Q: What is the target, and where does the antibody sit?

A: It is small ribosomal subunit protein uS17 from Candidatus Levybacteria, possibly just one domain. The site spans strands, loops and some helix, mixing charged and hydrophobic side chains. Every structure and binding outcome here is computed, with nothing measured.

Q: The target sequence is: MDRREFWKMKKIFEGTVTSVKMQKTVVIEIVRKSPHPLYGKLLRRSKKVKADTGDLQLNVGDKVKILETRPISKEKHFRVIEVIK

The starting antibody Fv, numbered sequentially along each chain, is: VH: EVQLQESGPSLVKPSQTLSLTCSVTGDSVTSGPWSWIRKFPGNKLEYMGYILNERNILYHPSLKSRISITRDTSKNQYYLQLNSVTTEDTATYYCASDSKGVWGAGTTVTVSS VL: DIVLTQSPATLSVTPGDSVSLSCRASQSVDELLHWYQQKSHESPRLLIKYADNLESGIPSRFSGSGSGTDFTLSINSVETEDFGMYFCQQNWRNPYTFGGGTKLEIK

Computed backbone of the complex, before any changes:
Amino acid sequence: MDRREFWKMKKIFEGTVTSVKMQKTVVIEIVRKSPHPLYGKLLRRSKKVKADTGDLQLNVGDKVKILETRPISKEKHFRVIEVIK
Amino acid sequence: EVQLQESGPSLVKPSQTLSLTCSVTGDSVTSGPWSWIRKFPGNKLEYMGYILNERNILYHPSLKSRISITRDTSKNQYYLQLNSVTTEDTATYYCASDSKGVWGAGTTVTVSS
Amino acid sequence: DIVLTQSPATLSVTPGDSVSLSCRASQSVDELLHWYQQKSHESPRLLIKYADNLESGIPSRFSGSGSGTDFTLSINSVETEDFGMYFCQQNWRNPYTFGGGTKLEIK
Repeated sequence: MDRREFWKMKKIFEGTVTSVKMQKTVVIEIVRKSPHPLYGKLLRRSKKVKADTGDLQLNVGDKVKILETRPISKEKHFRVIEVIK
Repeated sequence: EVQLQESGPSLVKPSQTLSLTCSVTGDSVTSGPWSWIRKFPGNKLEYMGYILNERNILYHPSLKSRISITRDTSKNQYYLQLNSVTTEDTATYYCASDSKGVWGAGTTVTVSS
Repeated sequence: DIVLTQSPATLSVTPGDSVSLSCRASQSVDELLHWYQQKSHESPRLLIKYADNLESGIPSRFSGSGSGTDFTLSINSVETEDFGMYFCQQNWRNPYTFGGGTKLEIK
């Protein structure tokens, strides 16, 4: 599964809160590890997205599930739906 | 499999506090969110609130001044307190796992003198 | 408050028919719209989460669609065990709300 199919096929992602400085918005880091096509070593790729917190109160380091939504703002296409642990 | 069971009084007098217990089996109460929902006569449903943990509790705005949802992780239970009840609080009360979509059987509470 | 309006209130069908149940929200709930079934004398059962995600153990004849304000629960070839109440629920904004329900009954 290539990177475009991964993001296109999934509506729910897991990630870690990296910033809570914005009102009702958190920055979530989504990390993917995959083997390098030539060398076989795991490559770490990450993407940071902005997510609406809904009614949740979150801290940096929290593990969360986020749902891809229609754009809430120019940069915010996600909603936090669950805190893991 | 997750199972939820409500327990508490079936009759409460006006102005008293309604206290209900939800016993959870097959999952940890720490894995929330865990909710309370009531069904009024006439079949209208109201989402009363949830607890995920002590930092993340949600209450229906109309109930916020008199509702409390708490948990006891050692007993694997969570609780509803509703203060200052009136006859309008007569309903069937359900506890539920929001993440699993599983509800208890419900307990009917009548508020009457 | 976000009002969820379900239609029709009652749907009378013969087993084998295919049906669609509507849920309309008074404002966008994006995809945070869920469908429940409640049969007589039973607790509610989650069918569809996030508009179109079929819950584990729910028959594939159930499907959901929609986003924003207009949502549909579809049942392909209704079976006798499918009769009962169906309601939608949103958790986009507090207070979380339920629709008034659609009763699916035998014709």

What does Y to F at light-chain position 96 do?

A: Y96, in CDR-L3, hydrogen bonds to target D55. The substitution is predicted to be harmful, leaving no reliable bound arrangement. F keeps the ring but lacks the hydroxyl, so that bond probably matters. The start remains the working design.

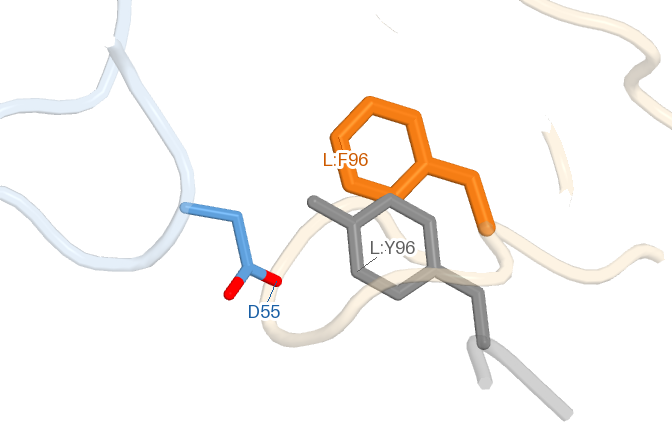
Light-chain Y to F at position 96 beside target D55, with the old side chain gray, the new orange and the target blue. These views use one predicted model apiece and draw its polar contacts as dashes; a bond that most other predictions lack is treated as absent in the text.

Q: What about W to V at light-chain position 92?

A: W92, in CDR-L3, rests against target I72 and R79, and its backbone hydrogen bonds to R79. This is expected to hurt, so W stays. The variant cannot be placed confidently, perhaps because V is too small to cover both residues.

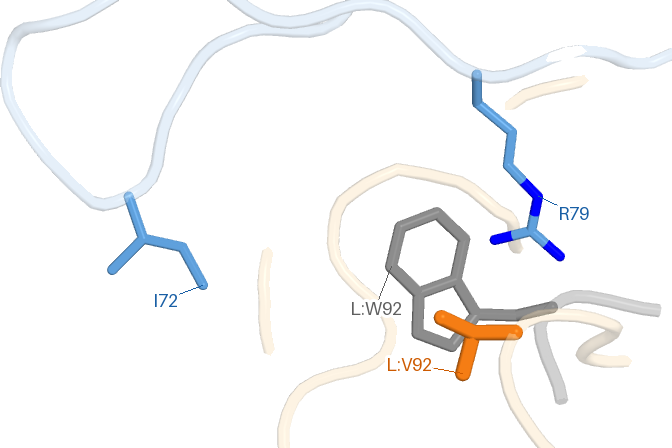
Light-chain W to V at position 92, with target I72 and R79.

Q: And N to F at light-chain position 91?

A: N91, also in CDR-L3, hydrogen bonds through its backbone to target R79. F is predicted to be harmful and is dropped. No dependable complex emerges; a bulky ring may distort the loop that presents this backbone.

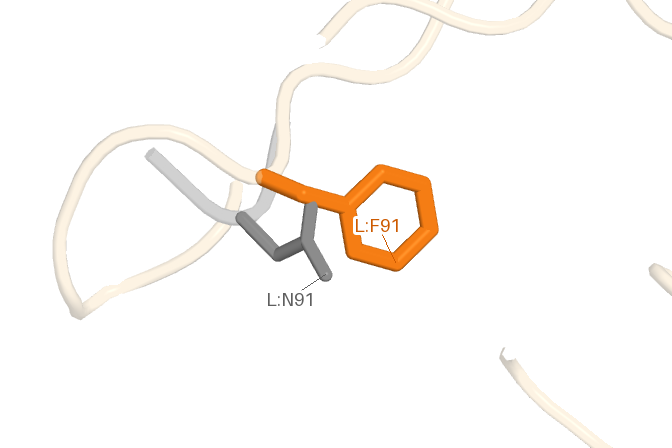
Light-chain N to F at position 91, with no target residue close enough to draw.

Q: How does L to H at heavy-chain position 52 fare?

A: L52, in CDR-H2, lies against target V83. The substitution is expected to help and enters the working design. H52 touches target L56, E82 and V83 and hydrogen bonds to the V83 backbone. Its ring probably suits this spot by combining packing with a polar bond that L cannot offer.

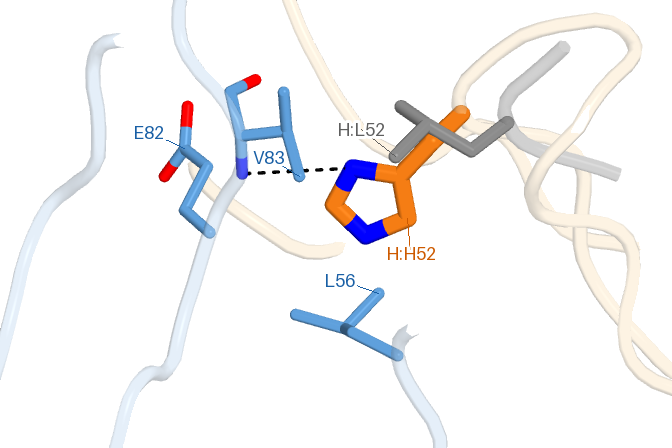
Heavy-chain L to H at position 52, with target L56, E82 and V83.

Q: What about W to R at heavy-chain position 34?

A: W34, in CDR-H1, has no consistent contact with the target. R is predicted to be helpful and is carried forward. It makes no consistent contact either, and heavy-chain H52 stops packing against target V83, so the contacts do not explain the gain.

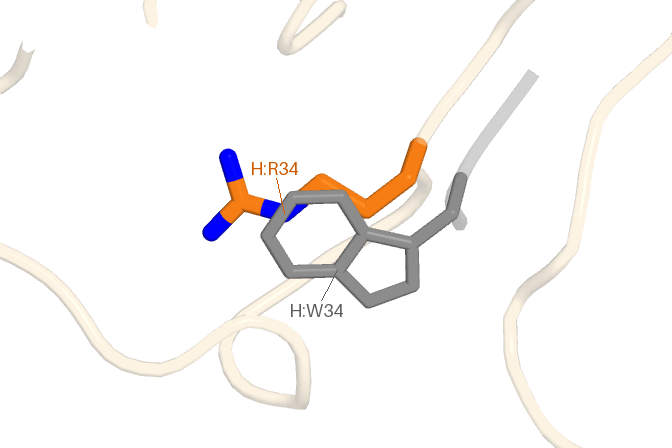
Heavy-chain W to R at position 34, with no target residue close enough to draw.

Q: And P to F at heavy-chain position 33?

A: P33, in CDR-H1, touches target E82. The change is predicted to be harmless but no better, so P stays. F33 covers target L56 and E82, while heavy-chain H52 leaves them and returns to V83. The rings seem to trade contacts with little net benefit.

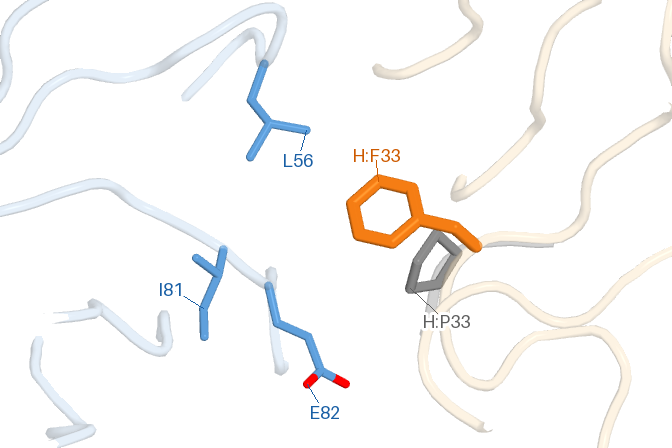
Heavy-chain P to F at position 33, with target L56, I81 and E82.

Q: What does D to V at light-chain position 52 do?

A: In the working design this CDR-L2 residue forms a salt bridge with target K10. The variant is expected to make no difference and is set aside. V52 leans on target M9 and K10, so nonpolar contact may offset the lost charge pair.

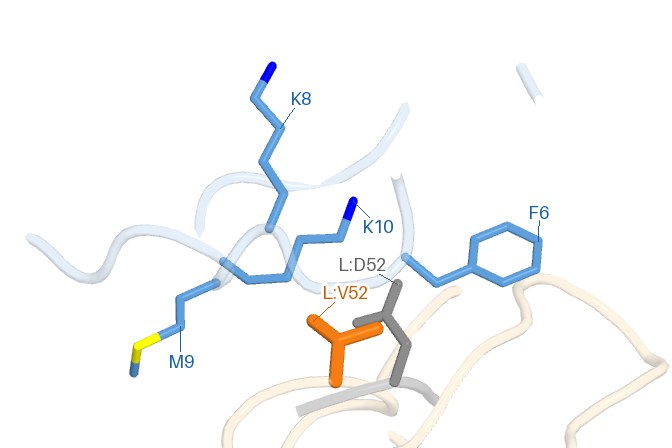
Light-chain D to V at position 52, with target F6, K8, M9 and K10.

Q: Suppose P to F at heavy-chain position 33 comes with D to S at light-chain position 30?

A: P33 touches target E82, and D30, in CDR-L1, hydrogen bonds to target T69. Together the substitutions are expected to help, and both join the working design.

F33 again takes over target L56 and E82 as heavy-chain H52 returns to V83. S30 only grazes target T69 and I72, but light-chain W92 regains I72, and light-chain framework residue S67 meets target R70. A smaller, uncharged residue may let the light chain settle closer. F33 alone was neutral, but S30 is untested alone, so the gain may need both.

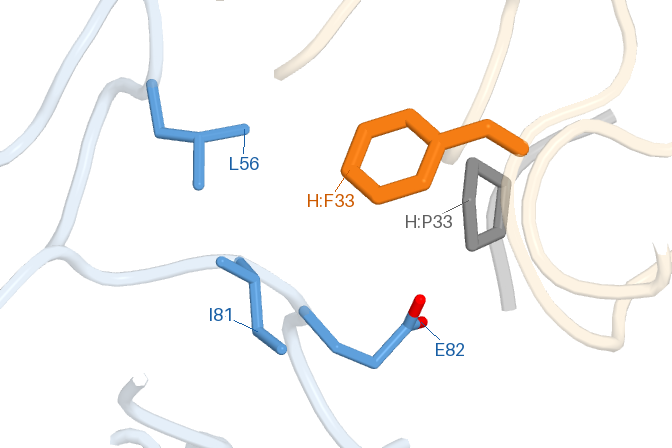
Heavy-chain P to F at position 33, with target L56, I81 and E82.

Q: What about N to S at light-chain position 91?

A: N91 still makes its backbone hydrogen bond to target R79. S is predicted to be harmless, without earning a place. The bond survives. Given the result with F, this position probably needs a compact side chain that leaves the backbone undisturbed.

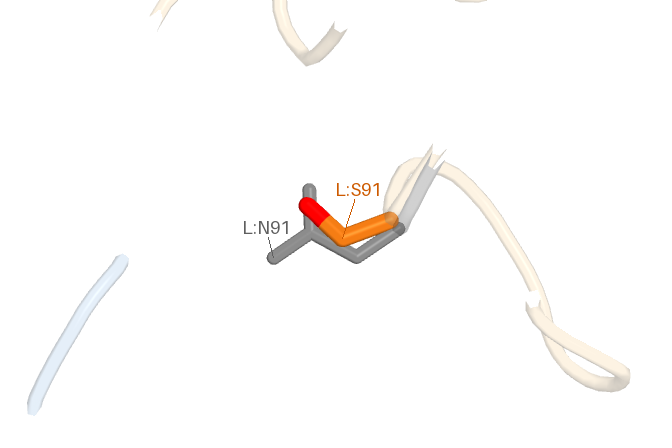
Light-chain N to S at position 91, with no target residue close enough to draw.

Q: And Y to I at light-chain position 50, with N to Q at light-chain position 94?

A: Y50, in CDR-L2, covers target I12, L67 and I81. N94, in CDR-L3, hydrogen bonds through its backbone to target D55. The pair is expected to hurt, and neither is kept.

I50 reaches only L67. Q94 keeps the bond and also rests on D55, while light-chain E31 loses its hydrogen bond to the backbone of target R70. Poorer coverage of the hydrophobic patch is a plausible cause, though the substitutions cannot be separated.

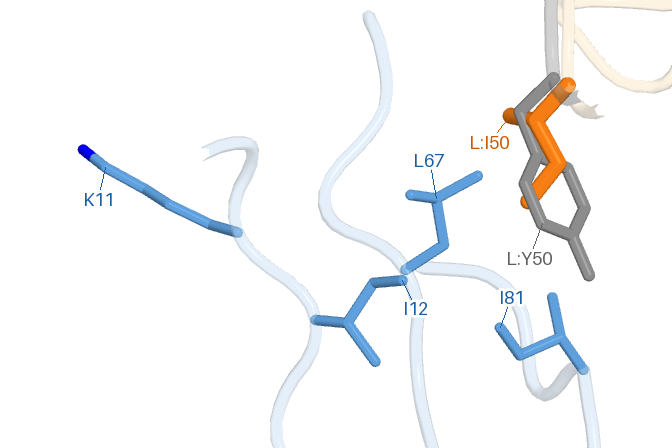
Light-chain Y to I at position 50, with target K11, I12, L67 and I81.

Q: How does E to D at light-chain position 31 fare?

A: E31, in CDR-L1, touches target T69 and hydrogen bonds to the R70 backbone. The predicted effect is neutral, so E remains. D31 preserves both interactions and also meets target K10, suggesting that either acid can serve.

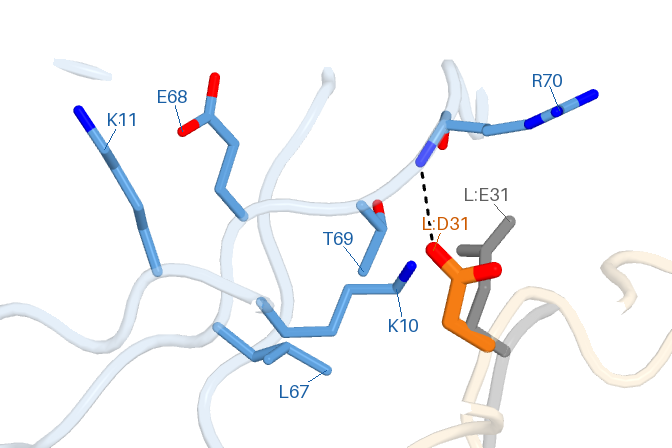
Light-chain E to D at position 31, with target residues including K10, T69 and R70.

Q: What about L to V at light-chain position 32, with N to S at light-chain position 91?

A: L32, in CDR-L1, lies against target R79, to which the N91 backbone hydrogen bonds. The combination is predicted to be harmless, and the working design is unchanged. V32 only brushes target L67 and R79, while S91 keeps the bond. Close packing at position 32 therefore seems dispensable.

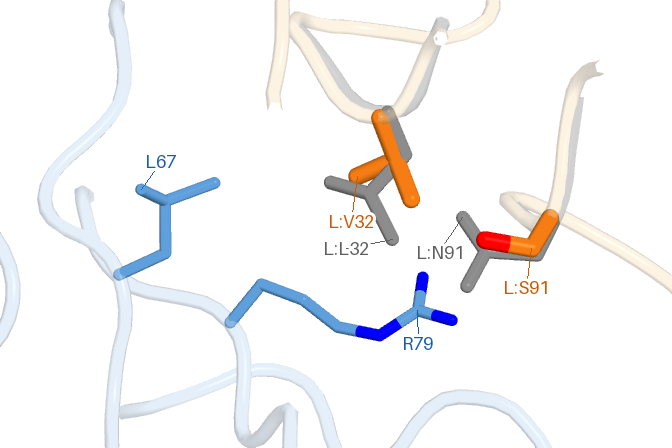
Light-chain L to V at position 32 and N to S at position 91, with target L67 and R79.

Q: And S to T at light-chain position 30?

A: S30 skims target T69 and I72. No real change is expected, and S stays. T30 gains contact with target R70, while light-chain N94 loses its backbone bond to target D55. These may cancel out.

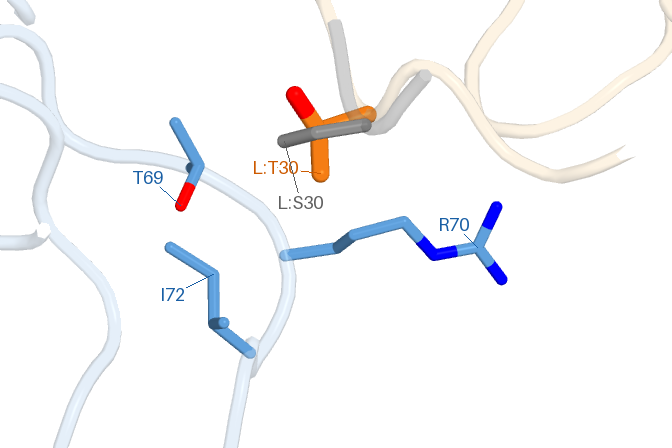
Light-chain S to T at position 30, with target T69, R70 and I72.

Q: What does L to I at heavy-chain position 58 do?

A: L58, in CDR-H2, rests on target D55. The substitution is predicted to be harmless but is not adopted. I58 hardly reaches D55, and heavy-chain N56 stops packing against target Q57, so these contacts probably contribute little.

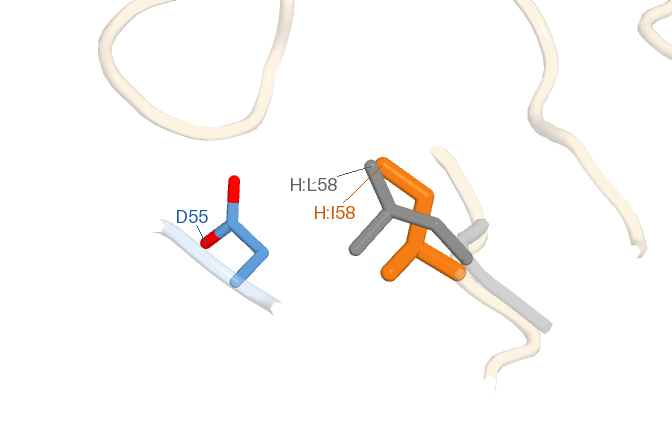
Heavy-chain L to I at position 58, with target D55.

Q: What about G to R at heavy-chain position 32?

A: G32, in CDR-H1, is only just in touch with target E82. R is expected to neither help nor hurt, so G remains. R32 also merely grazes E82 and forms no salt bridge. A nearby opposite charge is apparently not enough.

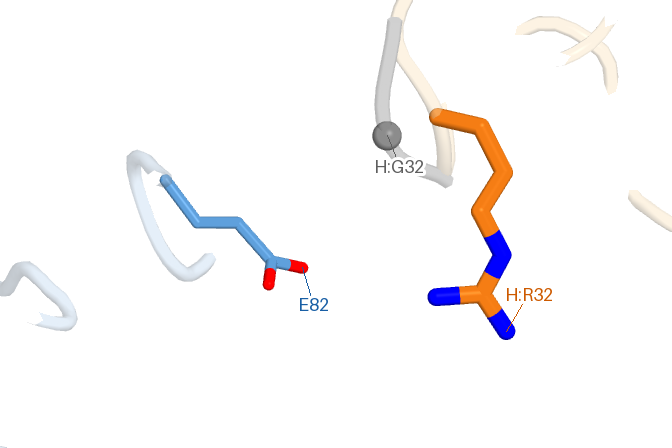
Heavy-chain G to R at position 32, with target E82.

Q: And F to R at heavy-chain position 33?

A: F33 covers target L56 and E82. This variant is predicted to be harmless, with no gain, and F stays. R33 only brushes target I81. Light-chain E31 gains packing against target R70, and heavy-chain N56 loses it against Q57. Position 33 seems tolerant, and again R does not pair with E82.

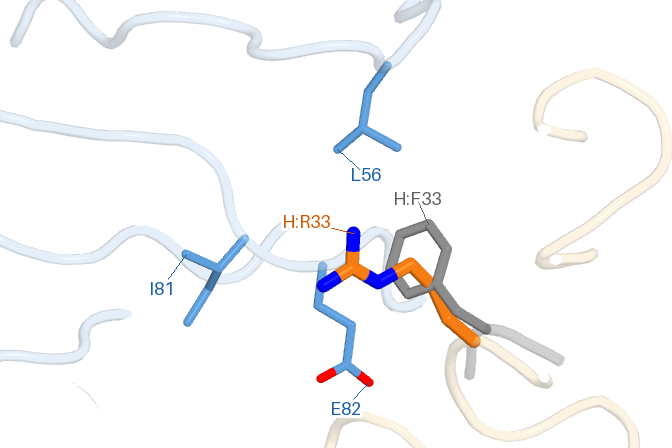
Heavy-chain F to R at position 33, with target L56, I81 and E82.

Q: Which design is best overall?

A: It carries P to F at position 33, W to R at position 34 and L to H at position 52 in the heavy chain, plus D to S at light-chain position 30. It is predicted to bind far better than the start, with moderate confidence in the interface.

Its sequence is: VH: EVQLQESGPSLVKPSQTLSLTCSVTGDSVTSGFRSWIRKFPGNKLEYMGYIHNERNILYHPSLKSRISITRDTSKNQYYLQLNSVTTEDTATYYCASDSKGVWGAGTTVTVSS VL: DIVLTQSPATLSVTPGDSVSLSCRASQSVSELLHWYQQKSHESPRLLIKYADNLESGIPSRFSGSGSGTDFTLSINSVETEDFGMYFCQQNWRNPYTFGGGTKLEIK

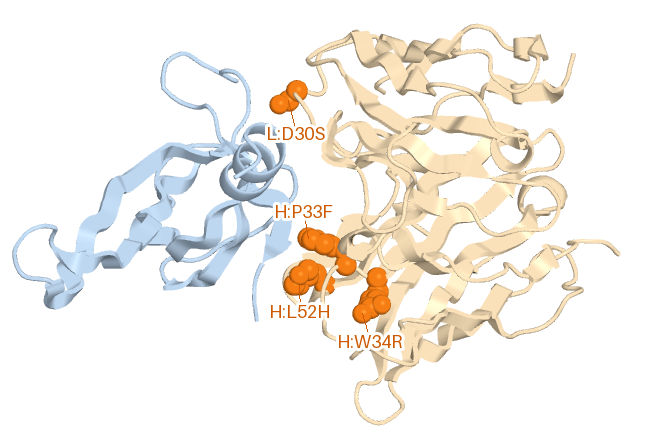
The whole final complex, with the target pale blue, the binder pale orange and side chains that differ from the start as orange spheres.

Q: What does this target want from a binder?

A: In the light chain, the predictions favor Y96 offering a hydroxyl to target D55, a large aromatic at position 92 against target I72 and R79, and a compact residue at 91 whose backbone bonds to R79. Less certainly, they favor Y50 over the hydrophobic patch of target I12, L67 and I81. Either acid suits light-chain position 31.

In the heavy chain, they favor H52 bonding to the backbone of target V83 and, for unclear reasons, R34. Heavy-chain F33 is favored together with a small polar residue at light-chain position 30. Heavy-chain R55 pairs with target D62, and both it and N56 bond to the backbone of target Q57, though neither is varied.

The predictions argue against removing the hydroxyl at light-chain position 96, shrinking 92, crowding 91, or combining I50 with Q94. Adding R at heavy-chain position 32 or 33, near target E82, brings no expected benefit.